Fitting a minibinder to a DUF3572 family protein

A patch of leucines interspersed with charged and polar residues poses a double problem: a binder must cover the hydrocarbon while accommodating the charges nearby. The target here, a DUF3572 family protein from Sphingomonadales, offered such a patch on a mostly helical surface. Every structure and outcome below was computed from models of the interface, and none was measured.

Target sequence: MQSPLYDSQARLTILGKPPSPADGPAADPHALALNALGWVLGDGDRAARFLALTGLTPDSLRASLGEPGTLAAVIDFLRAHEPDLLAAADALGVEPEKLARTRERLGA

Starting binder: SDPFLRAAEEYLEEVFRRNPGDIRAFYEAYLDALLRYIAEVQRNPARFSEEEHRRVRREMRRILRRFLRRFRQ

Predicted starting complex, target first:
């Protein structure tokens, strides 16, 4: 009935999965947003823009990594600048629309 | 050669072993280590070249990928 493409492997890591998304509804929006934050922080200029626009410091961000509101701010940052959203989605191996819609799934 | 990267990998290994299967906790620990690096760069910008910033961030991503493959087991 279900194909091997719906294997649960995608819930482990966005970075290590096959080039195309294989998963149905199992993608964890919290884990996806954390991975997106990692992408945002992976470039010095982008990280500085994120911290400046959100008013977060590295220390306050560290203290709030478990907060849905903090992760929502990551998605909001990406949605505000389409080239970043597209690049993040490509790096994370997800569709840009799925990454953008994660905001509503975070419960903030 | 890079004491930050060595310390970060040791920390992540401890978190991985103490929290088996908890990928969210691991990702938070990864980001915590990366943000500590970013804080240090902000405090001492003249001590870090742009090339060094880019290399450290790239190597942290590679460390992350190695650990994430271990979560598949």
């Amino acid at each position: 009935m279900q194909s091997p493409l719906y294997d649960s492997q995608a819930r482990l890591t966005i970075l290590g999965k096959p080039p195309s998304p294989a998963d149905g509804p199992a993608a964890d929006p919290h884990a996806l947003a954390l991975n997106a934050l990692g992408w945002v922080l992976g470039d010095g200029d982008r990280a500085a823009r994120f911290l400046a626009l959100t008013g977060l410091t590295p220390d306050s961000l560290r203290a709030s990594l478990g907060e849905p509101g903090t992760l929502a701010a990551v998605i909001d940052f990406l949605r505000a600048h389409e080239p970043d959203l597209l690049a993040a989605a490509d790096a994370l191996g997800v569709e840009p629309e799925k990454l953008a819609r994660t905001r509503e799934r975070l419960g903030a | 050669s890079d004491p930050f990267l060595r310390a970060a990998e040791e920390y992540l290994e401890e978190v991985f072993r103490r929290n088996p299967g908890d990928i969210r906790a691991f990702y938070e620990a990864y980001l915590d280590a990366l943000l500590r690096y970013i804080a240090e760069v902000q405090r001492n910008p003249a001590r870090f070249s742009e090339e060094e910033h880019r290399r450290v961030r790239r190597e942290m991503r590679r460390i992350l990928r190695r650990f994430l493959r271990r979560f598949r087991q």

The binder, a 73-residue minibinder, met the site mainly through its second helix, with a few contacts from its third. Each candidate added mutations to the working design, the best binder so far, and was compared with it.

1. R24Y/Y27W/E28R was predicted to reduce affinity greatly. In the binder's second helix, Arg24 had formed a salt bridge with target Asp28 and rested against His30; tyrosine touched target Leu34 instead. Trp27 hydrogen-bonded to the target's Leu34 backbone rather than Asn35, and the binder shifted. Losing the charge pair may have contributed.

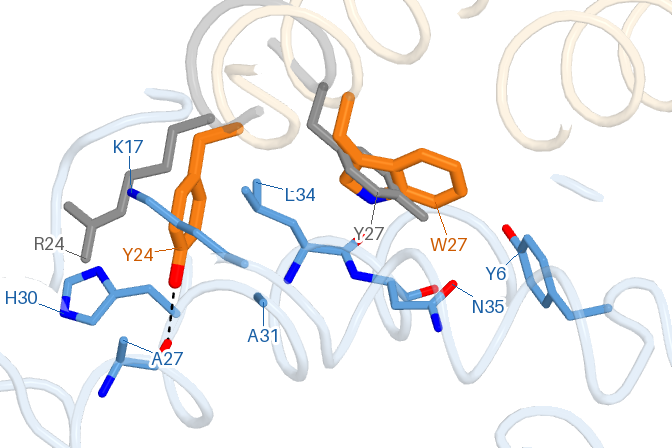
Y27W and R24Y near target His30, Leu34 and Asn35, with old side chains gray, new ones orange and target residues blue. Each close-up shows one of several predicted models, with close polar atoms joined by dashes; the text follows the consensus of the predictions, so the two can differ.

2. With L31Q/L35F/L68F, binding would probably be severely compromised. No reliable complex emerged. Binder Leu31 had lain against target Leu34, Leu37 and Leu65, and binder Leu35 against target Leu41, Pro58, Leu61 and Arg62. A polar amide and a rigid ring plausibly suited these close hydrophobic contacts poorly.

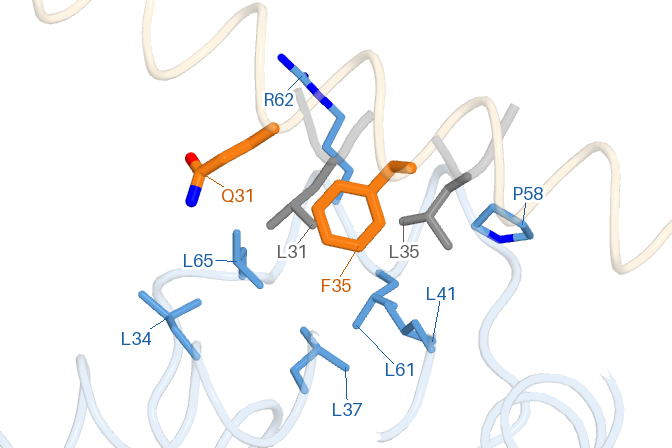
L35F and L31Q with target Leu37, Leu41, Leu61 and Leu65.

3. Introducing E28I/R57H/R72A left predicted binding steady, and the working design stayed. On the binder's third helix, histidine preserved Arg57's hydrogen bond to the target's Leu41 backbone, while Ala72 gave up target Leu12. Ile28 only grazed the target's leucines, but the repositioned binder found contacts elsewhere, perhaps compensating.

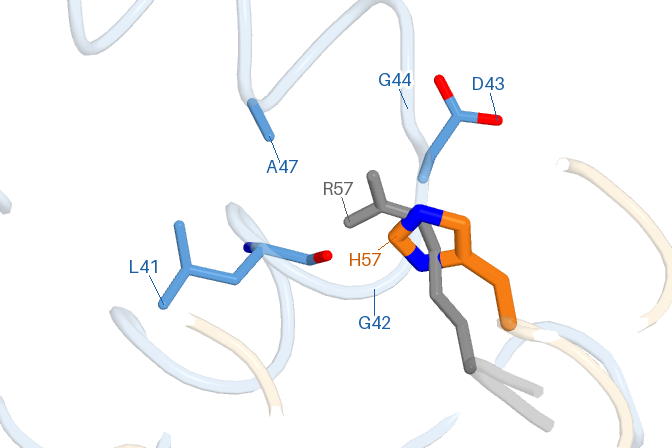
R57H beside target Leu41, Gly42 and Gly44.

4. A39V/R57K/F71I was a strongly affinity-reducing change in the model. Binder Lys57 still touched target Gly42 but lost arginine's contact with Asp43 and its backbone hydrogen bond. Val39 stayed on target Pro58, and position 71 remained off the interface. The pose also moved, leaving the cause uncertain.

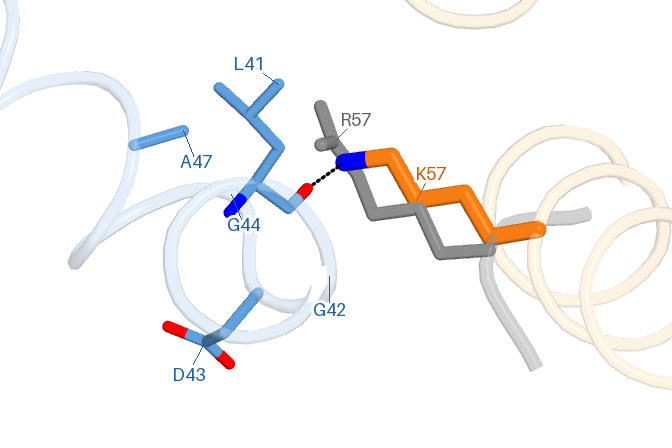
R57K beside target Leu41, Gly42 and Asp43.

5. Had E28K/L31R been made, binding would probably have suffered badly. The binder could not be placed with confidence. Arginine brought a charge to where binder Leu31 had met target Leu34, Leu37 and Leu65, and burying a charge among leucines is generally costly.

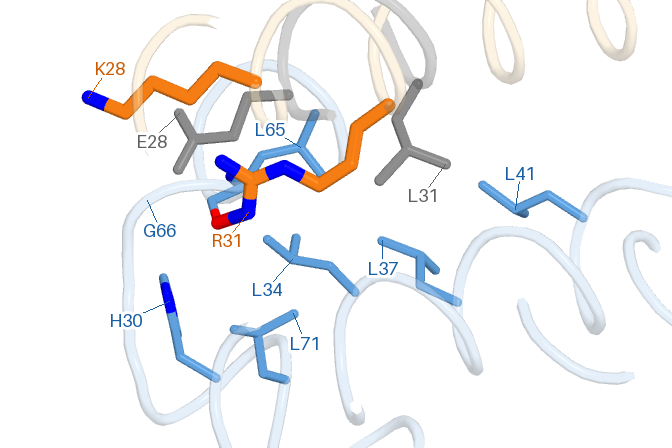
L31R and E28K with target Leu34, Leu37 and Leu65.

6. E28K/A39E/R43E gave tighter predicted binding and became the working design. Binder Lys28 touched target Leu34 and Leu65, as glutamate had, and its presence here pointed to L31R as the previous candidate's problem. Glu39 kept target Pro58 despite approaching the like-charged Asp59, and Glu43 made no lasting contact. The pose shifted, adding contact between binder Tyr27 and target Ala31, but no single mutation explained the gain.

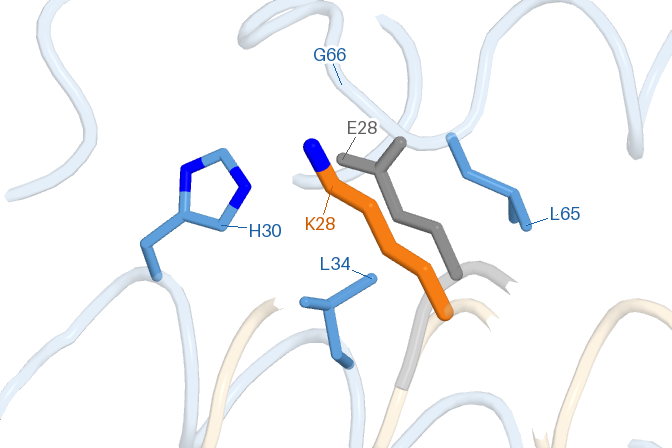
E28K beside target Leu34 and Leu65.

7. L35I/R36K/R72F was computed to lower affinity sharply. Binder Ile35 retained leucine's partners and added target Leu65, while Phe72 reached target Leu15. Lys36 stopped packing against target Arg62 but remained near its positive charge. Isoleucine branches closer to the backbone than leucine, which might have disturbed the fit, since the binder moved.

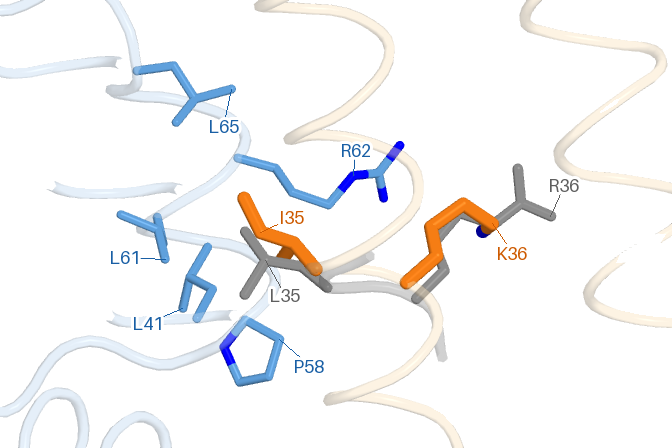
L35I and R36K with target Leu41, Leu61, Arg62 and Leu65.

8. With R24A/L34F/E39L, binding would probably be greatly impaired. Alanine at binder position 24 could not form the salt bridge to target Asp28. Binder Phe34 added target Gly42 to its Leu41 contact, and Leu39 removed the like-charge pairing with target Asp59, but these apparent benefits did not rescue the shifted complex.

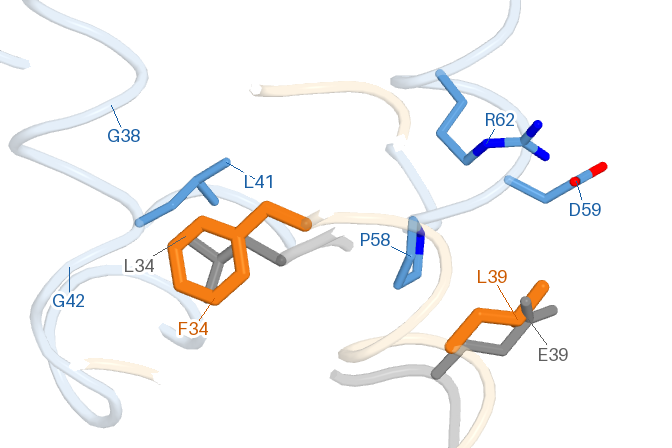
E39L and L34F with target Leu41, Gly42, Pro58 and Asp59.

9. Introducing R24L/K28Y/D32H gave much looser predicted binding. Binder Leu24 lay against target His30 and Ala31, and Tyr28 hydrogen-bonded to that histidine. However, salt bridges disappeared between position 24 and target Asp28 and between position 32 and target Arg62, as did binder Arg57's backbone hydrogen bond.

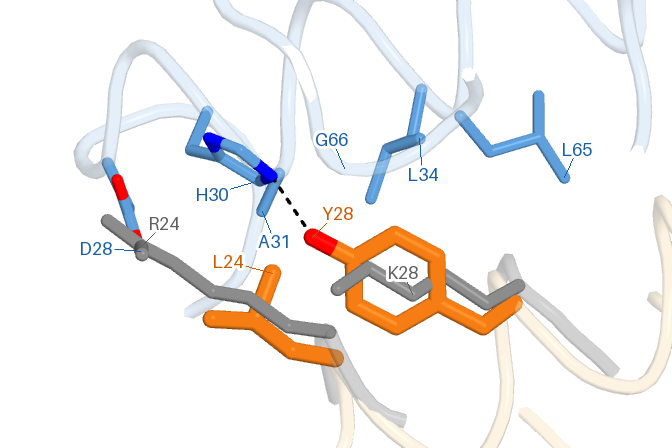
K28Y and R24L with target Asp28, His30 and Leu34.

10. Y11R/D32H was predicted to enhance affinity and was carried forward. Binder His32 packed against target Arg62 in place of aspartate's salt bridge, while position 11, in the first helix, stayed clear of the target. The contacts did not explain the improvement, but the previous loss now seemed more attributable to R24L or K28Y.

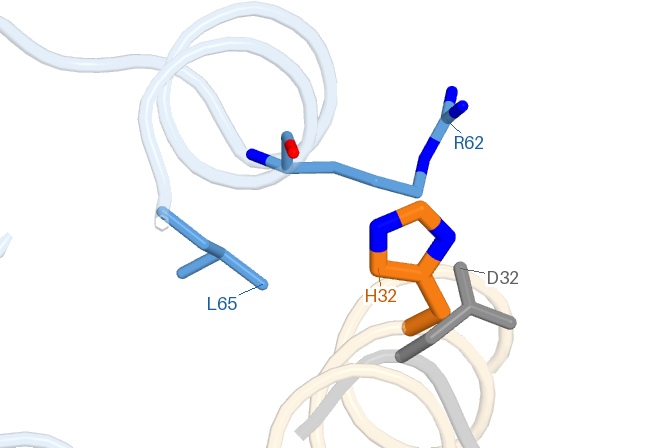
D32H beside target Arg62 and Leu65.

11. Had R24K/R36L/I38W been made, binding would probably have weakened greatly. Binder Lys24 kept the salt bridge to target Asp28 but lost His30, to which arginine had by now also formed a hydrogen bond. Leu36 still touched target Arg62, while bulky Trp38 left target Leu41 for Ala47, Leu51 and Pro58. Preserving the charge pair was not enough in this combination.

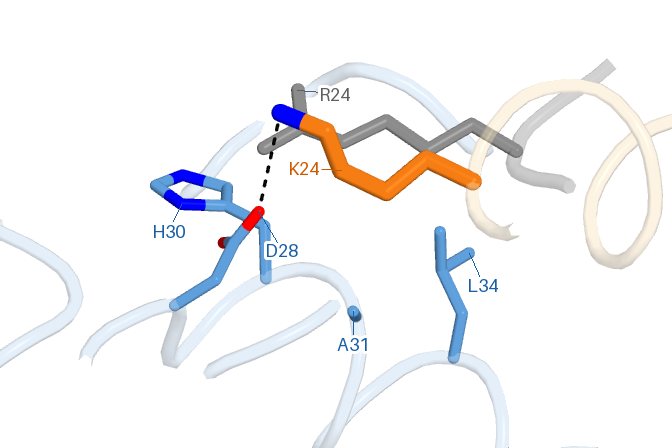
R24K with target Asp28, His30, Ala31 and Leu34.

12. H32E/R57K loosened predicted binding. Binder Glu32 touched target Arg62 without forming a salt bridge, despite their opposite charges. Lys57 kept the backbone hydrogen bond this time but again lost target Asp43. Either mutation could have been responsible.

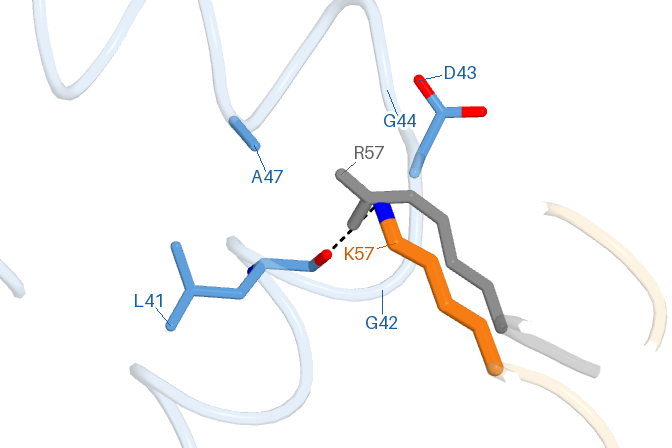
R57K near target Leu41, Gly42 and Asp43.

13. R24T/E39L was an affinity-reducing change in the model. Binder Leu39 stayed on target Pro58, but short Thr24 scarcely reached the target, losing the Asp28 salt bridge and the His30 hydrogen bond. Arginine's long reach and multiple hydrogen-bond donors probably suited this polar edge better.

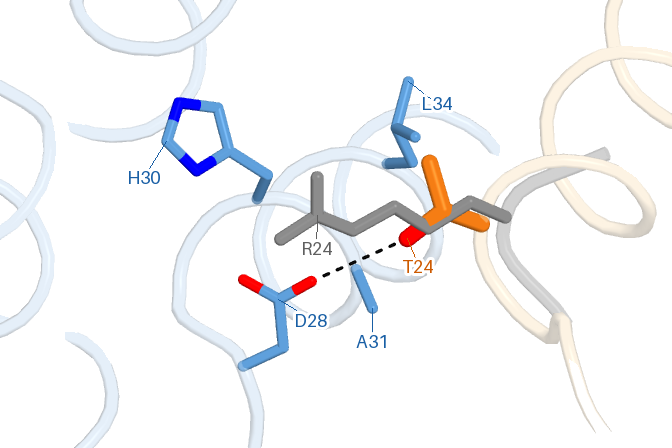
R24T with target Asp28, His30 and Ala31.

14. With Y27F/K28E/R57H, binding would probably be about the same, so the working design stayed. Binder Phe27 kept tyrosine's contacts with target Ala31, Leu34 and Asn35, suggesting that the hydroxyl was dispensable. Glu28 matched lysine's packing despite the reversed charge. His57 touched only target Gly42, so the backbone hydrogen bond also appeared optional.

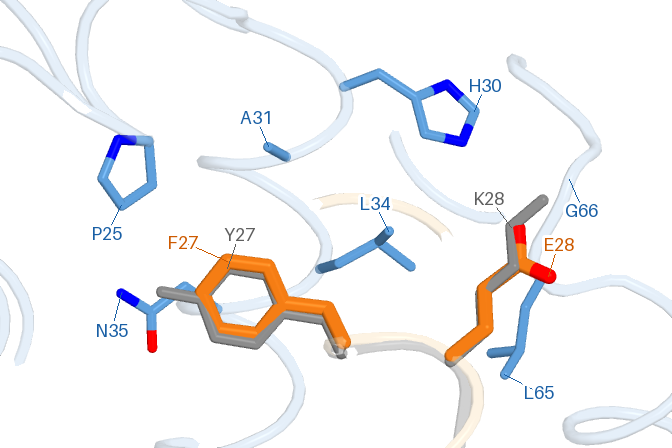
Y27F and K28E with target Ala31, Leu34, Asn35 and Leu65.

15. Introducing Y27L/L31V/N44D tightened predicted binding, and this became the working design. Binder Leu27 kept the ring's partners, Val31 held target Leu37 and Leu65 while releasing Leu34, and Asp44, in a loop, made no lasting contact. Binder Tyr30 and Leu34 now reached target Gly38, and binder Arg57 formed a salt bridge with target Asp43. Smaller hydrophobic side chains may have let the helix settle closer.

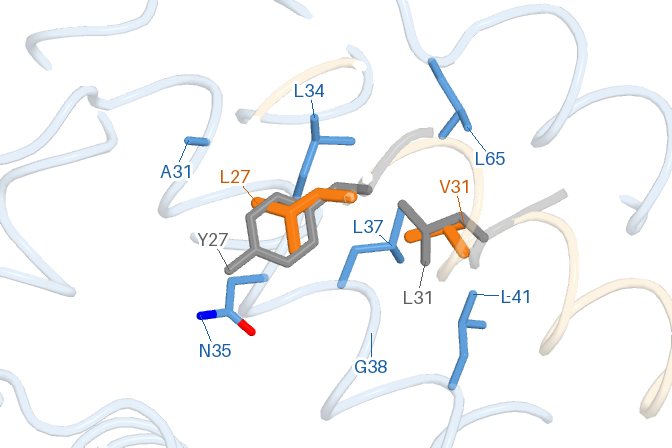
Y27L and L31V with target Leu34, Leu37, Gly38 and Leu65.

16. H32S/R36D was computed to be affinity-neutral and was not retained. Binder Asp36 formed a salt bridge with target Arg62, which Arg36 had only brushed. Ser32 largely gave up histidine's packing on that arginine, and binder Tyr30 lost target Gly38, so gains and losses may have cancelled.

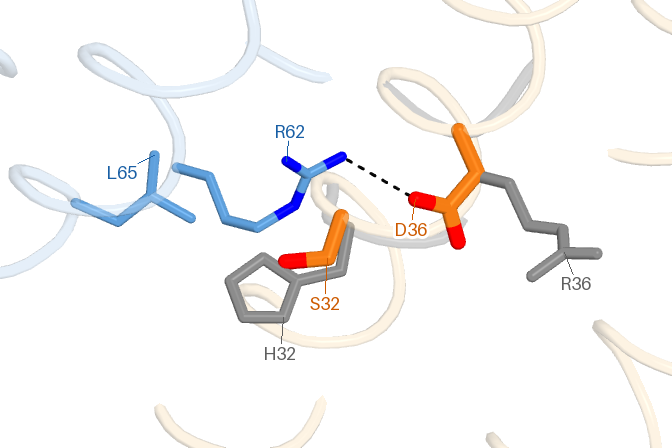
H32S and R36D beside target Arg62 and Leu65.

Candidate 15 was the best overall, carrying Y11R/Y27L/E28K/L31V/D32H/A39E/R43E/N44D. Its interface was modelled confidently, and it was predicted to bind far better than the starting design.

Final binder: SDPFLRAAEERLEEVFRRNPGDIRAFLKAYVHALLRYIEEVQEDPARFSEEEHRRVRREMRRILRRFLRRFRQ

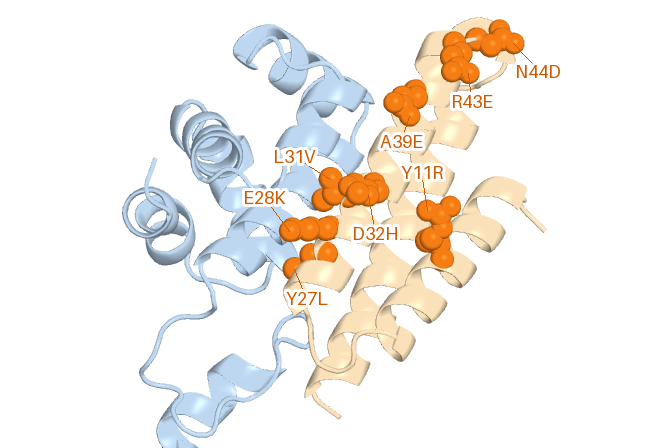
The final complex, with the target pale blue, the binder pale orange and side chains changed from the start as orange spheres.

The predictions favored a hydrophobic centre of modestly sized side chains. Binder Leu27 and Val31 covered the region around target Leu34, Leu37 and Leu65, while binder Leu34, Leu35 and Ile38 gathered around target Leu41. At the edges, they favored binder Arg24 against target Asp28 and His30, and binder Arg57 against target Gly42 and Asp43, although histidine was tolerated at 57. Binder His32 and Glu39 engaged target Arg62, the latter through a salt bridge in the final model. Binder position 28 accepted either charge.

Because mutations came in groups, the warnings are inferences. The predictions argued against a polar or charged residue at binder position 31, replacement of Arg24 or Leu35, large rings at 34 or 38, and lysine at 57.